# Designing a minibinder against 16S rRNA aminocarboxypropyltransferase

Let's begin with a tyrosine. It sits on a loop of our target, the 16S rRNA aminocarboxypropyltransferase from Nitrososphaerota, and the first and third helices of an 83-residue minibinder gather around it.

Here is the target: MRVCVVLYGQDDPKKCTAARLARSGLARAVRRPARNAILLDPFAPRVLLPPDAGLGPVTCIDCSWKKAGESFAPGMPGTRRRLPPLLAGNPVNYSRQNMLSTAEALAAALYILGRRARAEEMMDKFRWGHTFLELNRNLLDEYASMRDESEIGPVLREYGLREVPPPADGSR

And here is the starting binder: GKKRKAFLAEVIEFFFELVAEAIKAPFGDDFYDLIDDFLADDPDFEYHKDDDSLESRLEDLAKLLKKFTDSLAEFLKEFFANA

Co-folded model of the target and the binder:
Amino acid sequence: MRVCVVLYGQDDPKKCTAARLARSGLARAVRRPARNAILLDPFAPRVLLPPDAGLGPVTCIDCSWKKAGESFAPGMPGTRRRLPPLLAGNPVNYSRQNMLSTAEALAAALYILGRRARAEEMMDKFRWGHTFLELNRNLLDEYASMRDESEIGPVLREYGLREVPPPADGSR
Amino acid sequence: GKKRKAFLAEVIEFFFELVAEAIKAPFGDDFYDLIDDFLADDPDFEYHKDDDSLESRLEDLAKLLKKFTDSLAEFLKEFFANA
Repeated sequence: MRVCVVLYGQDDPKKCTAARLARSGLARAVRRPARNAILLDPFAPRVLLPPDAGLGPVTCIDCSWKKAGESFAPGMPGTRRRLPPLLAGNPVNYSRQNMLSTAEALAAALYILGRRARAEEMMDKFRWGHTFLELNRNLLDEYASMRDESEIGPVLREYGLREVPPPADGSR
Repeated sequence: GKKRKAFLAEVIEFFFELVAEAIKAPFGDDFYDLIDDFLADDPDFEYHKDDDSLESRLEDLAKLLKKFTDSLAEFLKEFFANA
């Protein structure tokens, strides 16, 4: 499938959801994103929505490493997109915005781009995985039916949510 | 509204489903596999995997539940904040 992860090998492999997906064959480990990739970036100016389905591989960088101000390499290829607001299902960051694991971020992207079965398969690797999808079911269904990011604000207000900015230091 | 209350109720319901699963784990054979699964990309959580005893398991469970509860508390603060 068209899912890639960029692994820097900095994290404990037991805790790294990106490494787990790559090892299980649900994501392909790559050194750099493809030029046509959708690169998931919480600071991107544009939100990932269904019109993006024609772009290339959905790619996430394992951002859990934070070596010495070493953020994203400048000029990293790919079309950058941020996810619309979603709540983490993983217990450590439960219900928090902008605290999705790599696996949750990729599954959300797949769901929004019309690959619901693939998103479910990915989350089945984790005990909390079905919780992530059920917690966000209504939001994900709304986002998967949208064409424009101006539709997001009204939906958030229906659920009593506001968009929360990502952490400035890139931590999780 | 009606959607807001239903959504909040689901957030709380799923919190307790995860708690219910977690509290059984110290008495099973795969406790630290469950802990590793629950930690999901969190580099800061330290636990007693190399010193496996029921006491160590319960201490690690208590640490996990504290992080879990703190996360829900932060969500609730944001959800009810007047802006």

That tyrosine is the target's Tyr94. Every structure and every statement about binding here comes from computation, with nothing measured. Each trial mutates the running best and is compared with it.

## Helix 1 and the loop after helix 2

Our first trial changes binder Glu10 to Leu, in helix 1, and computed binding holds steady. The glutamate only grazes target Tyr94 and Asn138, whereas the leucine rests against target Leu135. Some packing disappears elsewhere, perhaps cancelling that hydrophobic contact. We keep the starting design.

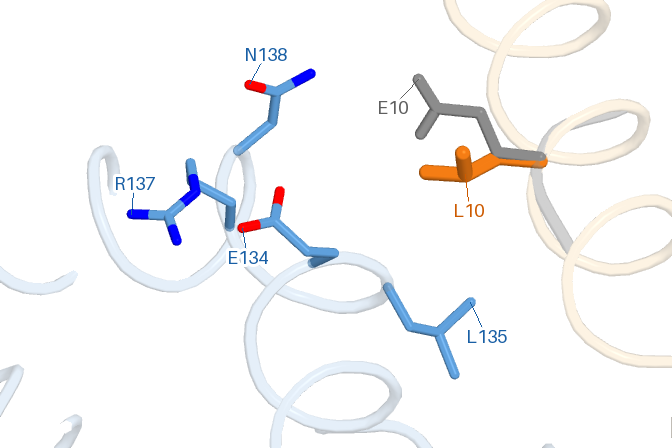
Glu10 to Leu, with the old side chain in gray, the new one in orange, and target Glu134, Leu135, Arg137 and Asn138 in blue. Here and below, any dashes link polar atoms that lie close in one sampled model; the description keeps to bonds found in a majority of the models.

Further along the helix, we try Glu17 to Asp with Leu18 to His. Computed binding stays about level. Position 17 has no lasting contact either way. Histidine keeps leucine's contacts with target Tyr94 and Thr131, trades Trp128 for Pro91, and hydrogen-bonds to the backbone of Gly89. Neither mutation is kept.

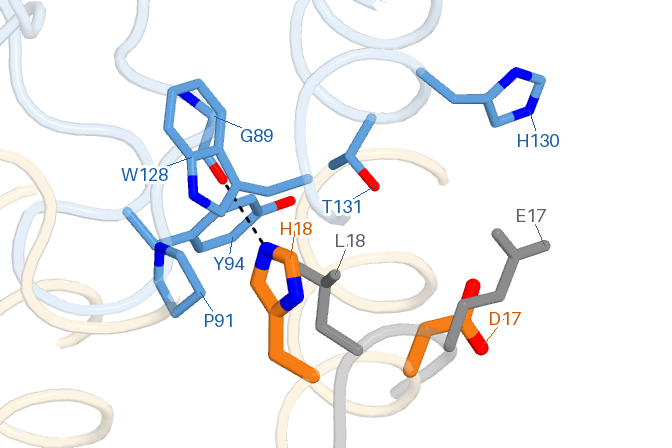
Leu18 to His and Glu17 to Asp, with target Gly89, Pro91, Tyr94, Trp128 and Thr131.

Now take Glu10 to Tyr with Asp41 to Ala: computed binding goes down, and we discard both. The new tyrosine hardly reaches the target. Binder Asp41, in the loop after helix 2, hydrogen-bonds to target Thr17 and the backbones of Lys15, Thr17 and Thr102. Alanine loses that whole network, which is the likely cause, although this pair cannot prove it.

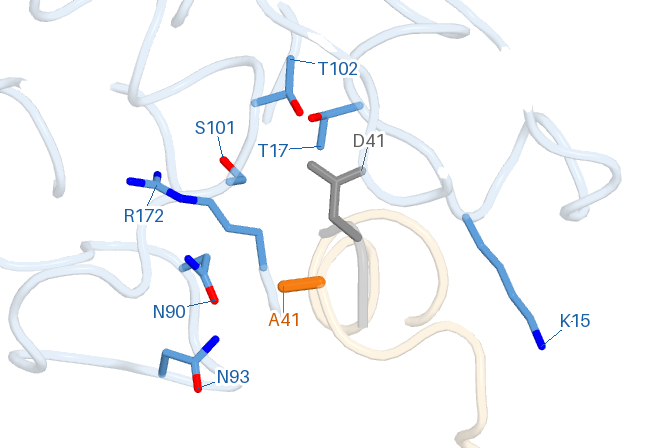
Asp41 to Ala, with target Lys15, Thr17, Ser101 and Thr102.

With Val11 to Phe and Ala83 to Glu, computed binding goes down sharply. Position 83, the binder's tail, makes no stable contact. In helix 1, phenylalanine retains valine's contacts with target Tyr94 and Leu135 and adds Ser95, but binder Arg4 loses its backbone hydrogen bond to target Glu158. The larger ring may be nudging the helix out of place. The starting design remains the running best.

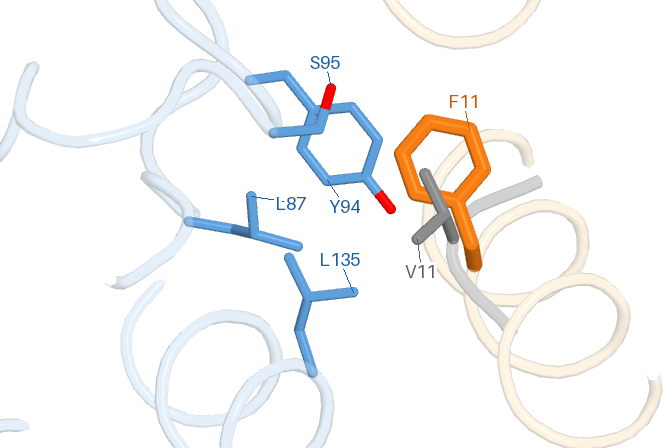
Val11 to Phe, with target Leu87, Tyr94, Ser95 and Leu135.

## The hydrophobic face and its edges

Next come Leu18 to Phe in helix 1 and Phe68 to Met in helix 3. Computed binding goes up, and both carry forward. Phe18 adds target Pro91 to leucine's contacts with Tyr94, Trp128 and Thr131, while Met68 keeps Pro91 and releases Tyr94. An aromatic ring plausibly suits this patch of proline and aromatic side chains, but we cannot divide the credit.

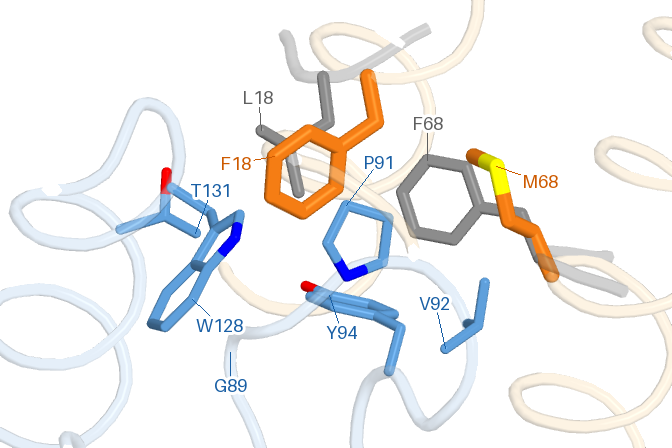
Leu18 to Phe and Phe68 to Met, with target Pro91, Val92, Tyr94, Trp128 and Thr131.

Changing Phe15 to Tyr, in helix 1, leaves computed binding essentially unchanged. Either ring lies against target Tyr94. A backbone hydrogen bond to that residue appears, while binder Asp37 loses its salt bridge to target Arg127. The hydroxyl offers no apparent advantage, so Phe15 stays.

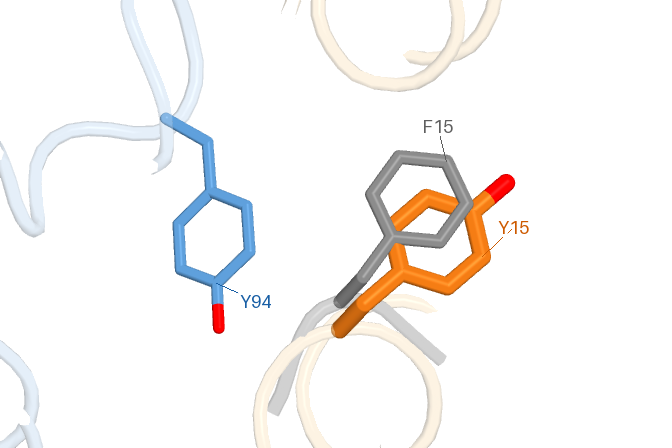
Phe15 to Tyr, with target Tyr94.

Near the start of that helix we change Phe7 to Leu, and computed binding goes up. Leucine still touches target Tyr159 and Leu161, though not Leu87 in this model, and binder Phe15 regains a backbone hydrogen bond to target Tyr94. Perhaps a smaller hydrophobic side chain lets the helix settle more comfortably. Leu7 joins the running best.

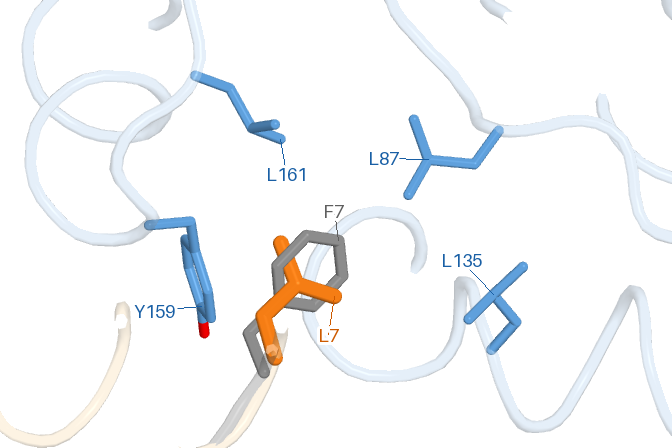
Phe7 to Leu, with target Leu87, Leu135, Tyr159 and Leu161.

Then we pair Phe14 to Lys in helix 1 with Leu39 to Thr in helix 2. Up goes computed binding, and we keep both. Lys14 gives up the ring's packing against target Tyr94 and Leu135, stays beside Thr131, and forms a salt bridge with Glu134. Thr39 hydrogen-bonds to target Lys15, which leucine merely leans on, and touches Val92. Each mutation gives a charged target residue a polar partner, so either could be responsible.

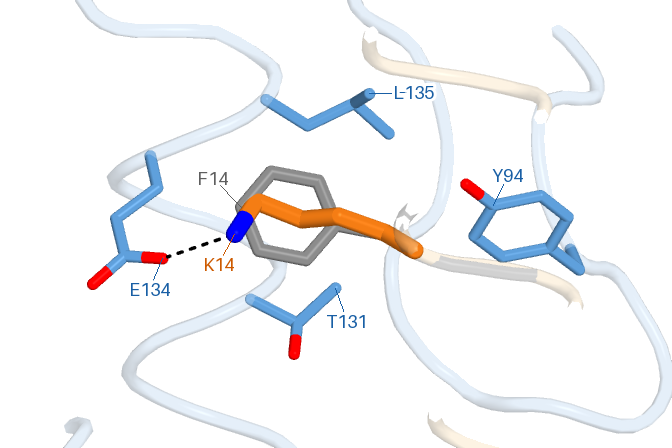
Phe14 to Lys, with target Tyr94, Thr131, Glu134 and Leu135.

## The acidic loop and helix 3

In the binder loop after helix 2, Asp42 to Pro with Asp44 to Thr sends computed binding down. Asp42 touches target Val92 and makes a backbone hydrogen bond to Lys15; proline does neither. Position 44 goes from brushing target Arg172 to having no regular partner. Proline's constrained backbone may distort the loop, though its effect is not isolated. We drop the pair.

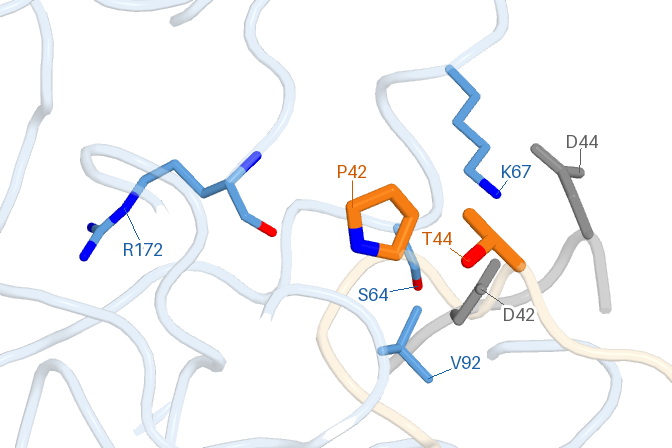
Asp42 to Pro and Asp44 to Thr, with target Ser64, Lys67, Val92 and Arg172.

In helix 3 we try Leu72 to Phe, and computed binding barely moves. Both side chains sit against target Tyr94, so the extra bulk seems tolerated without finding a new partner. The running best keeps its leucine.

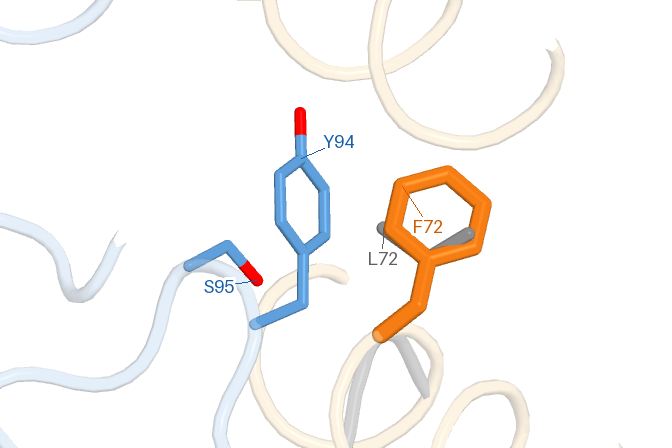
Leu72 to Phe, with target Tyr94 and Ser95.

## The patch around target Pro91, and the periphery

When we combine Glu10 to Leu with Phe18 to His, computed binding is about the same. By now binder Glu10 already touches target Leu135, as leucine does. Histidine preserves phenylalanine's contacts with target Pro91, Tyr94, Trp128 and Thr131 and adds a hydrogen bond to the Gly89 backbone. It looks like a workable substitute, but neither mutation is adopted.

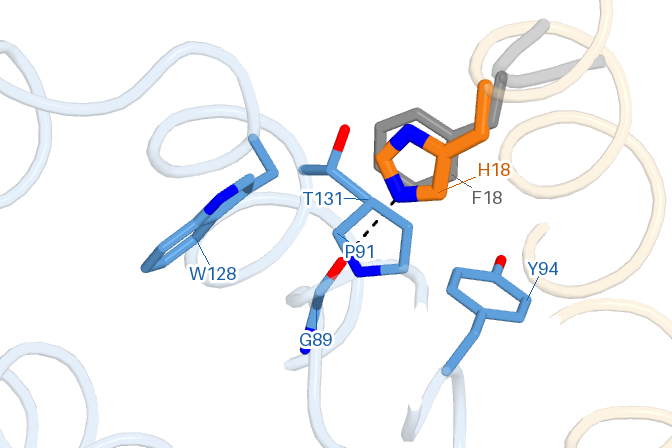
Phe18 to His, with target Gly89, Pro91, Tyr94, Trp128 and Thr131.

Late in helix 3, we change Glu78 to Trp, and computed binding goes down. Glutamate only skims target Arg162 and Val164; tryptophan lies against both, as well as Gln97 and Leu161. Meanwhile, binder Val11 loses its hydrogen bond to target Tyr94 and its packing against Leu135. Contacts gained at the rim may come at the centre's expense, and Glu78 stays.

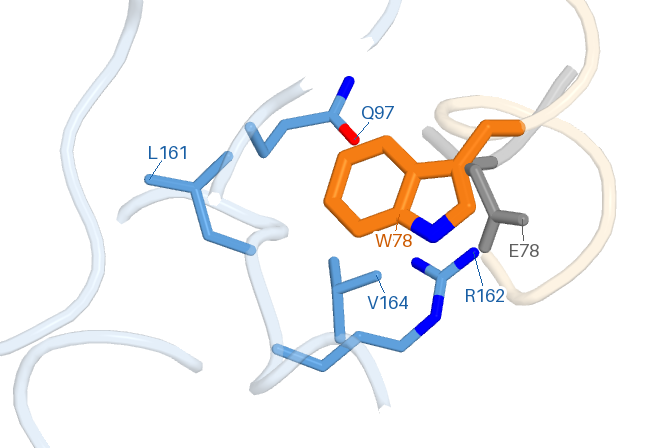
Glu78 to Trp, with target Gln97, Leu161, Arg162 and Val164.

Back in helix 1, Glu10 to Ala with Phe18 to Trp brings computed binding down. Alanine scarcely reaches target Leu135, and tryptophan exchanges target Pro91 for Arg127. The double ring may be too large for this patch, or the shortened side chain may matter. Both are set aside.

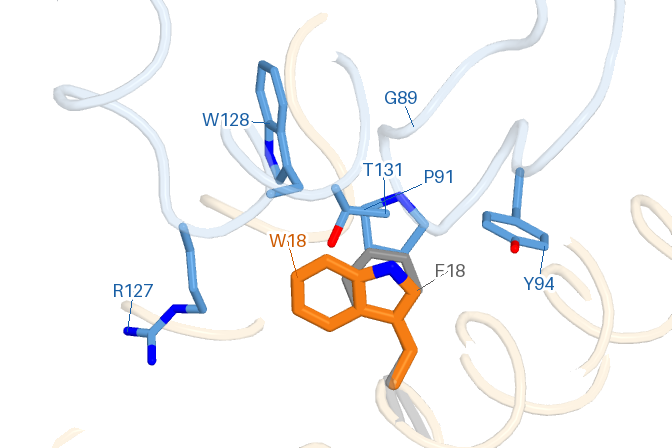
Phe18 to Trp, with target Pro91, Tyr94, Arg127, Trp128 and Thr131.

For Phe18 to Val with Phe38 to Met, computed binding goes down as well. Valine retains only target Pro91, losing Tyr94, Trp128 and Thr131. In helix 2, methionine also keeps Pro91 but loses target Arg127 and a backbone hydrogen bond with Val92. Removing both rings probably leaves the patch underfilled, so the running best stands.

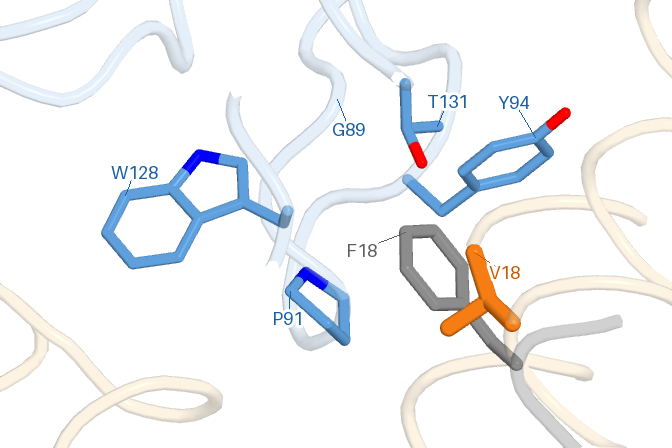
Phe18 to Val, with target Pro91, Tyr94, Trp128 and Thr131.

Now consider Phe18 to His with Pro43 to Glu. Computed binding shows no clear change, and neither is retained. Histidine again preserves the ring's packing and hydrogen-bonds to target Gly89. In the binder loop, Glu43 reaches target Ser64 but puts a negative charge near Asp11, which proline only brushes. These effects may offset each other.

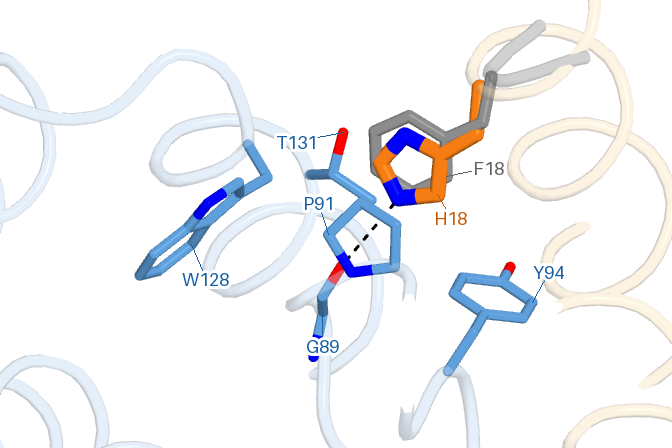
Phe18 to His, with target Gly89, Pro91, Tyr94, Trp128 and Thr131.

## What this target wants from a binder

The overall best carries Phe7 to Leu, Phe14 to Lys, Leu18 to Phe, Leu39 to Thr and Phe68 to Met. Its computed binding is far above the start's, and its interface is predicted with confidence.

Here is its sequence: GKKRKALLAEVIEKFFEFVAEAIKAPFGDDFYDLIDDFTADDPDFEYHKDDDSLESRLEDLAKLLKKMTDSLAEFLKEFFANA

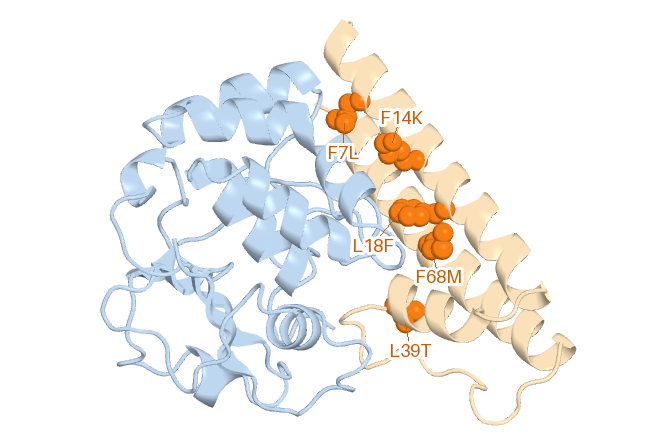
The whole final complex, with the target in pale blue, the binder in pale orange, and side chains that differ from the start as orange spheres.

So what do the predictions favor? Along binder helix 1, they favor modest hydrophobic side chains: leucine at 7, against target Leu87, Tyr159 and Leu161, and valine at 11, against Tyr94 and Leu135. Binder position 18 suits a single ring, phenylalanine or histidine, spanning target Pro91 and Tyr94. Be careful with the credit, though: histidine also ties with leucine in the starting design, so Met68 may account for some of the gain made alongside Phe18. Beside target Tyr94, binder position 15 accepts phenylalanine or tyrosine, and 72 accepts leucine or phenylalanine.

Around that core, the predictions favor polar partners: binder Lys14 for target Glu134, together with binder Thr39 for target Lys15, and a binder loop that keeps Asp41 and Asp42.

They argue against large rings at binder positions 7, 11 and 78. Less certainly, because the mutations come in pairs, they also disfavor tryptophan or valine at 18, losing the ring at 38, and disturbing the loop's hydrogen bonds. Whenever a mutation adds contacts, check what the rest of the modelled interface gives up.